# Swapping side chains on a minibinder for a cobalamin biosynthesis protein

The starting design is an 86-residue minibinder that rests its third helix against a cobalamin biosynthesis protein from Bacillales, possibly a single domain of it.

Target: MNLSTVSTHFLLCNGNSCTKNGAESVTESMRSTIKSCQLHTQIHTTKTLCNGQCKKGPIVIEYPKGVWYQQMTPELAVDLIQAKRDQKPFIKNRLYTYVNDCFRVEK

Starting binder: GLFDESLSPKEQLIEAIEIAREEIEERLRGKDVEEARRILRRLEEMKEDIARRAFSEKEGDQFELHKFYHEFWTSLFELRRILRSQ

Along that helix, binder Phe63, His66, Tyr69, His70 and Trp73 cover target strands bearing His9, Leu11, Tyr63, Trp68 and Phe103. The binder's N-terminal loop reaches target Arg31, Thr46 and Lys47. All structures and binding effects here are computed; none of these binders has been made or tested. Each mutant is built on and compared with the incumbent, the best design so far.

## Mutant 1

What does p.Glu59Ala/p.Phe63Met do?

Prediction: Modelled affinity is about the same, and the starting design stays. Binder residue 59 trades hydrogen bonds to target Gln53 and Tyr96 for contact with Gly52. The methionine covers the same target aromatics as the phenylalanine, which may explain the tolerance.

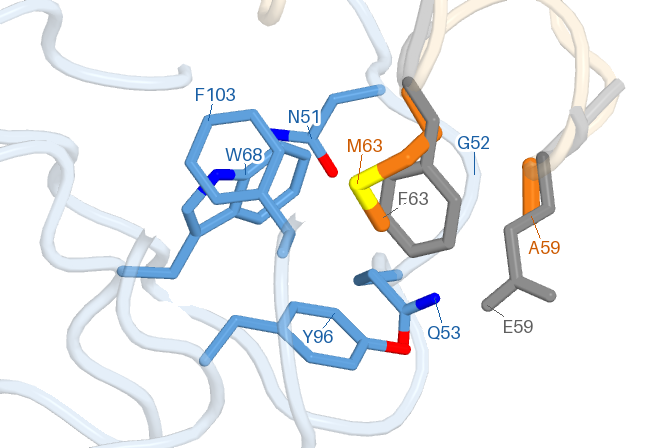
p.Glu59Ala/p.Phe63Met near target Gln53, Trp68, Tyr96 and Phe103, with old side chains gray, new ones orange and target residues blue. These views use one predicted model apiece and draw its polar contacts as dashes; the description keeps to bonds found in a majority of the models.

## Mutant 2

How does p.Leu2Asn/p.Glu5Asp fare in the N-terminal loop?

Prediction: The modelled interface improves, and both swaps are kept. Binder Leu2 leaned on target Leu3, whereas the asparagine hydrogen-bonds to the backbone and side chain of target Thr45, plausibly fastening the loop to that strand. The shorter binder Asp5 retains the salt bridge to target Arg31.

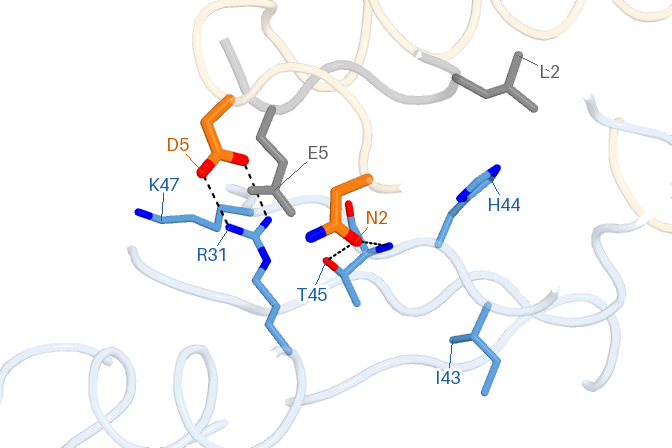
p.Leu2Asn/p.Glu5Asp near target Arg31, Thr45 and Lys47, with the old binder laid onto the new pose.

## Mutant 3

What follows from p.Pro9Ala/p.Glu59Ser?

Prediction: Computed affinity rises, making this the incumbent. In helix 1, binder Ala9 keeps the proline's contact with target Thr48 but not Thr46. Binder Ser59 gives up a hydrogen bond to target Gln53, while binder Phe3 gains target His44. These contacts do not clearly explain the gain.

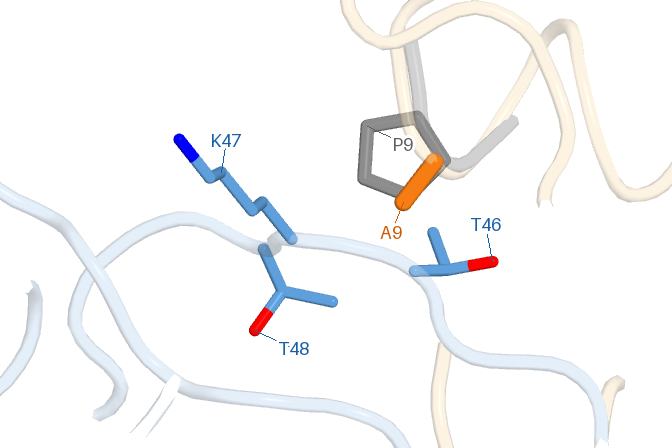
p.Pro9Ala beside target Thr46, Lys47 and Thr48.

## Mutant 4

How does the chain's tip respond to p.Gly1Trp/p.Asn2Glu?

Prediction: Modelled binding is weaker, so the incumbent stays. The tryptophan lies against target Met1, Leu3 and His44, but the glycine's backbone hydrogen bonds to target His40 and His44 disappear, as do the asparagine's bonds to target Thr45. Added bulk seems a poor substitute.

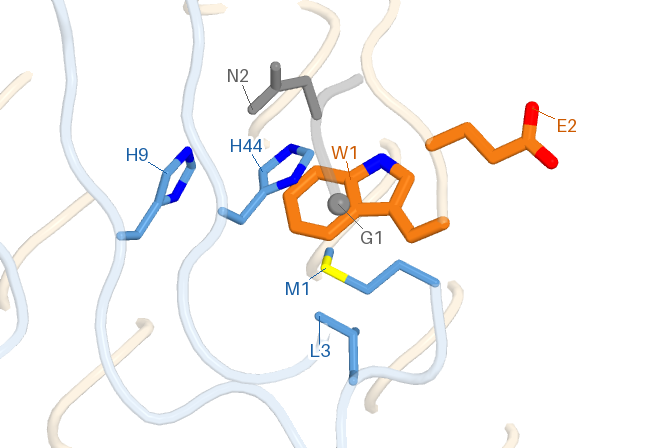
p.Gly1Trp/p.Asn2Glu near target Met1, Leu3 and His44, with the old binder overlaid on the new pose.

## Mutant 5

What happens with p.Glu57Val/p.Tyr69Ser?

Prediction: Expected affinity falls sharply, and the pair is dropped. Binder Tyr69 spanned target His9, Leu11 and Tyr63; serine reaches only the last. Binder loop residue 57 moves from target Leu49 to Cys50. The missing ring is the likelier cause, though the swaps come together.

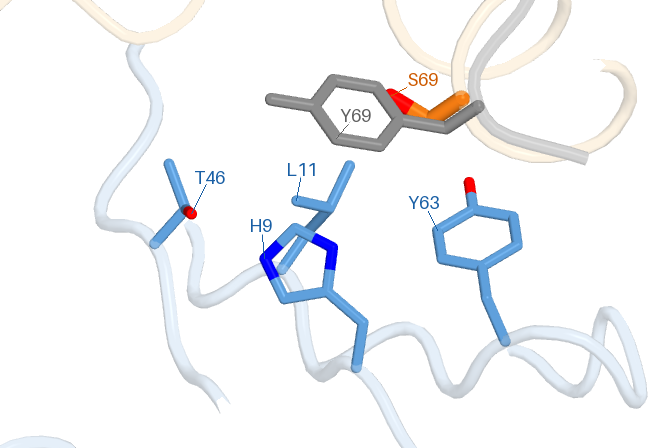
p.Tyr69Ser against target His9, Leu11 and Tyr63.

## Mutant 6

Where does p.Ala16Gly/p.Phe77Lys lead?

Prediction: Computed affinity is lower, and neither swap is kept. Binder Phe77 rested on target Ser7 and Pro64, whereas lysine only grazes the proline. Binder residue 16 hardly meets the target either way, though glycine may loosen helix 1.

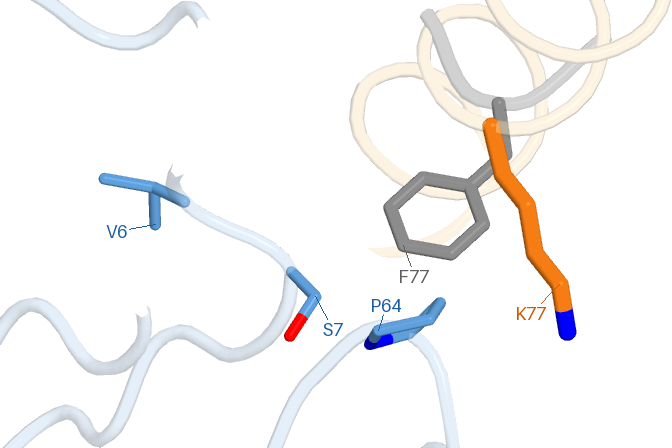
p.Phe77Lys near target Val6, Ser7 and Pro64.

## Mutant 7

What is the effect of p.Gly1Leu/p.Ile19Met?

Prediction: The modelled interface deteriorates, leaving the incumbent in place. Binder residue 19 still touches target Met1 and Leu3. Binder Leu1 replaces backbone hydrogen bonds with side-chain contact on target Met1 and His44, suggesting that glycine lets the backbone approach more closely.

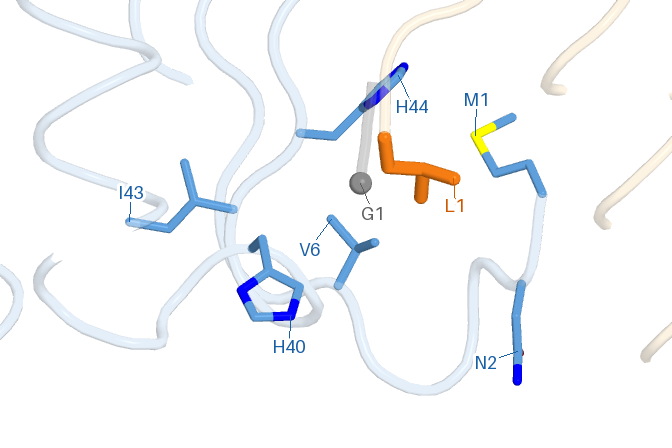
p.Gly1Leu near target Met1, His40 and His44.

## Mutant 8

How does p.Phe3Leu/p.Ala9Pro compare?

Prediction: Modelled binding is much weaker, and both swaps are discarded. Without its ring, binder residue 3 keeps target Met1 but loses His44. The restored proline only skims target Thr48 and Leu49, and binder Gln12 loses its hydrogen bond to target Thr46. Either swap could unseat this region.

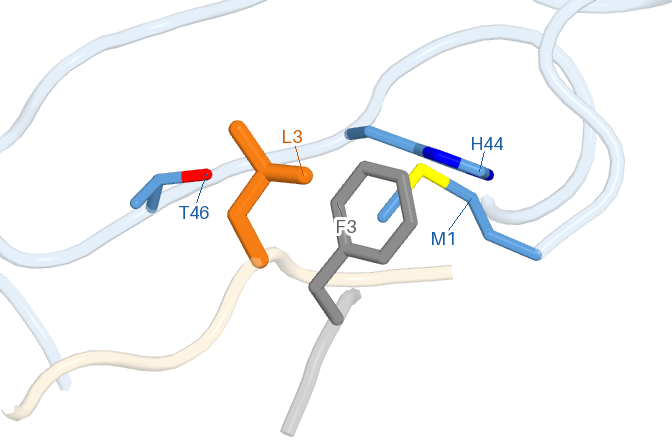
p.Phe3Leu beside target Met1, His44 and Thr46.

## Mutant 9

What comes of p.Ala9Lys/p.Phe77Lys/p.Arg80Glu?

Prediction: Computed affinity falls steeply, so the incumbent stands. Binder Lys9 adds a hydrogen bond to the backbone of target Cys50, but binder Lys77 makes little contact. Unlike arginine, the glutamate cannot donate side-chain hydrogen bonds, and the links to the backbone of target Leu3 and Val6 vanish.

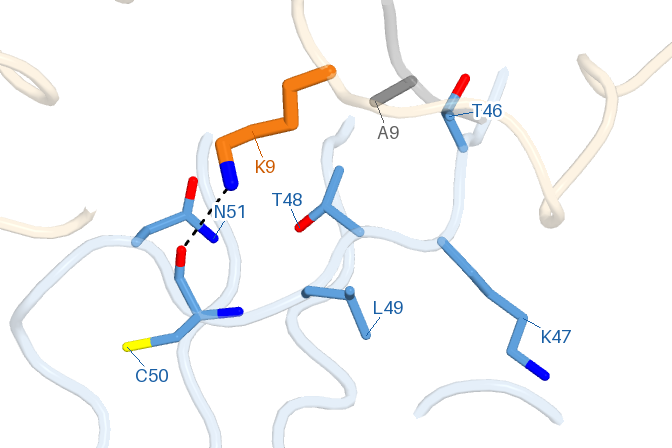
p.Ala9Lys near target Thr48, Cys50 and Asn51.

## Mutant 10

What does p.Asn2Thr/p.Ile19Leu bring?

Prediction: The modelled interface deteriorates greatly, and the mutant is set aside. Threonine is polar but perhaps too short to reproduce the asparagine's hydrogen bonds to target Thr45. Binder Leu19 also loses target Leu3, keeping only Met1.

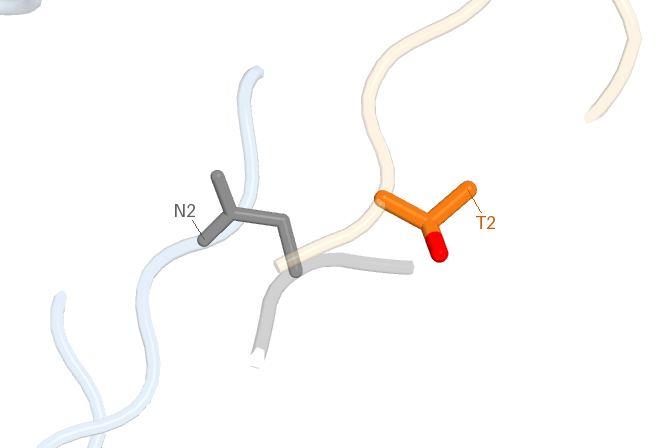
p.Asn2Thr with the old binder laid onto the new pose and no target residue close enough to draw.

## Mutant 11

How does p.Gly1Gln/p.His70Ile/p.Phe77Ser turn out?

Prediction: Expected affinity is far lower, and nothing carries forward. Binder Gln1 and Ser77 find no lasting partner. Binder Ile70 reaches target Gly66 and Phe103 but lacks the histidine's hydrogen bond to the backbone of target Pro64. The binder also shifts, making blame hard to assign.

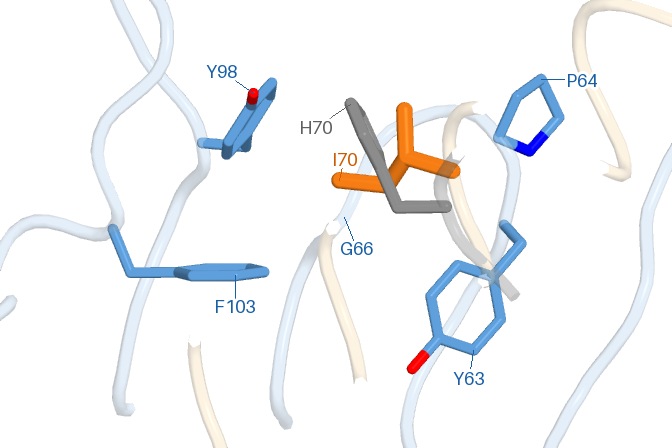
p.His70Ile among target Tyr63, Pro64, Tyr98 and Phe103.

## Mutant 12

And what about p.His70Ile/p.Arg80Trp?

Prediction: Modelled binding is again much weaker, and the incumbent remains. The isoleucine repeats its contacts, while the tryptophan rests on target Ser4 without the arginine's bonds to target Leu3 and Val6. Both swaps sacrifice hydrogen bonds to the target's backbone, which packing apparently cannot replace.

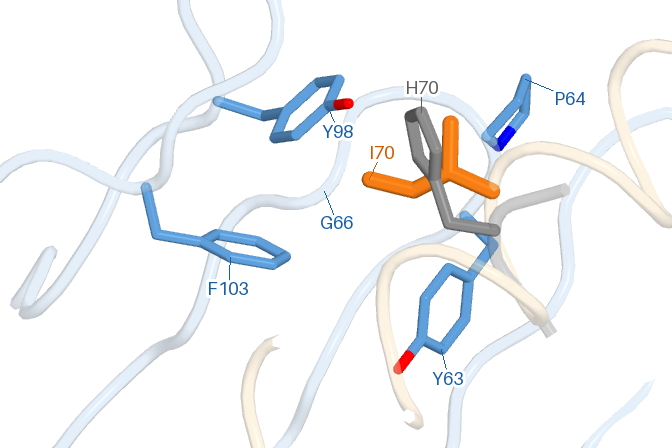
p.His70Ile near target Pro64, Gly66 and Tyr98.

## Mutant 13

What results from p.Glu15Met/p.Leu76Tyr/p.Ser85Ala?

Prediction: Computed affinity is higher, and all three swaps join the incumbent. Binder Leu76 had no stable contact in the previous incumbent; the longer tyrosine lies on target Leu3 and hydrogen-bonds to the backbone of Ser4. Binder residues 15 and 85 stay off the interface, although they could contribute indirectly.

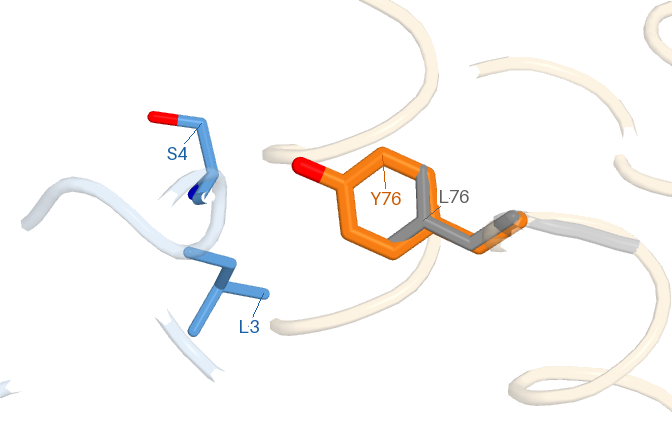
p.Leu76Tyr beside target Leu3 and Ser4.

## Mutant 14

How does helix 3 take p.Ser59Thr/p.Arg80Ile?

Prediction: Modelled affinity falls a long way, and both swaps are dropped. Binder Thr59 gains a hydrogen bond to target Gln53, but binder Ile80 loses touch with the target. As with glutamate and tryptophan there, losing the arginine's bonds to the target backbone is a likely cost.

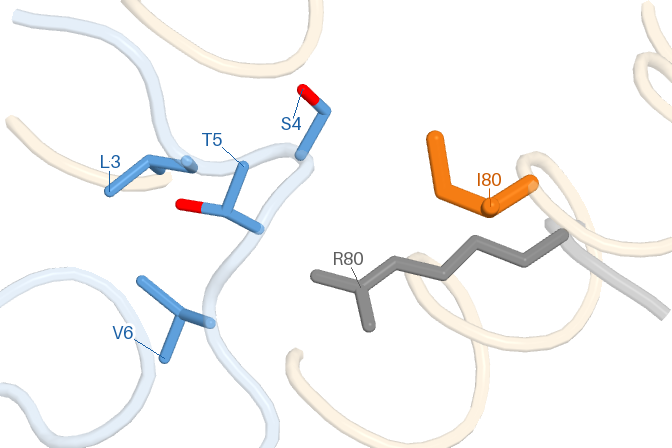
p.Arg80Ile near target Leu3, Ser4 and Val6.

## Mutant 15

Where does p.Glu57Leu/p.Gln62Glu stand?

Prediction: Expected binding is essentially unchanged, so the incumbent is retained. Binder residue 57 moves from target Leu49 to Cys50, and binder Glu62 stays against target Asn51. The same move at position 57 occurs in mutant 5, adding to the suspicion that losing binder Tyr69 does the damage there.

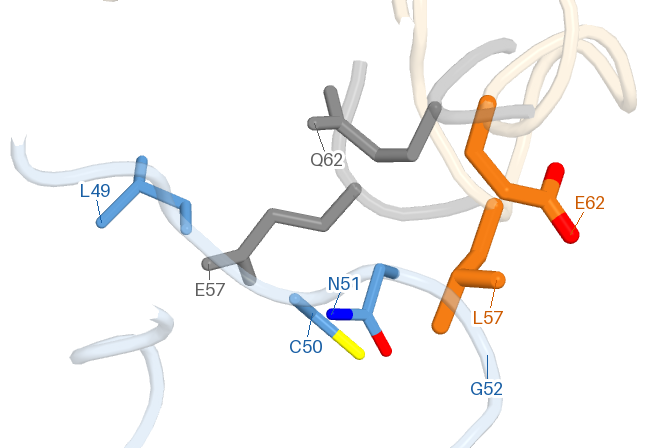
p.Glu57Leu/p.Gln62Glu along target Leu49, Cys50 and Asn51.

## Mutant 16

What does p.Ile19Tyr/p.Glu57Met/p.Tyr76Val do?

Prediction: The modelled interface deteriorates, and the swaps are not kept. Binder Tyr19 hydrogen-bonds to the backbone of target Met1, and binder Met57 meets target Cys50, but the valine loses the bond to target Ser4. The binder also repositions, parting its Asn2 from target Thr45. These losses may outweigh the new bonds.

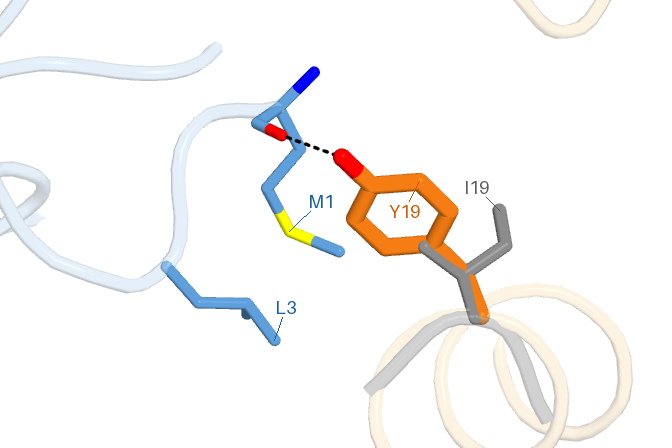
p.Ile19Tyr near target Met1 and Leu3, with the old binder overlaid on the new pose.

## What does this target want from a binder?

The best design is mutant 13, with far stronger predicted binding than the start. It carries p.Leu2Asn/p.Glu5Asp/p.Pro9Ala/p.Glu15Met/p.Glu59Ser/p.Leu76Tyr/p.Ser85Ala.

Final binder: GNFDDSLSAKEQLIMAIEIAREEIEERLRGKDVEEARRILRRLEEMKEDIARRAFSEKSGDQFELHKFYHEFWTSYFELRRILRAQ

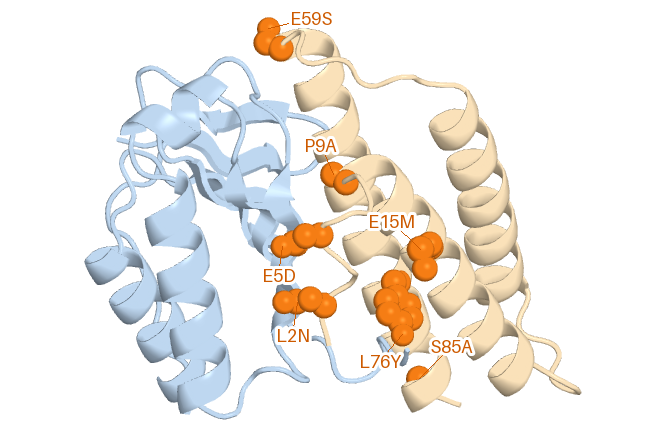
The final complex, with the target pale blue, the binder pale orange and side chains that differ from the start as orange spheres.

Since no swap is tried alone, preferences at single positions are inferred. The predictions favor a ring-rich face on binder helix 3, with His66, Tyr69, His70 and Trp73 around target Tyr63, and binder Phe77 on target Pro64. They also favor side chains that hydrogen-bond to the target's backbone: binder Asn2, His70, Tyr76 and Arg80.

Near the binder's N-terminus, they favor glycine at 1, an aromatic at 3, an acid at 5 facing target Arg31 and Lys47, and a small residue at 9. Binder positions 57, 59, 62 and 63 appear more forgiving. The changes to avoid, on these predictions, are enlarging residue 1, removing the rings at 3, 69 or 77, and trading hydrogen bonds to the target's backbone for hydrophobic bulk.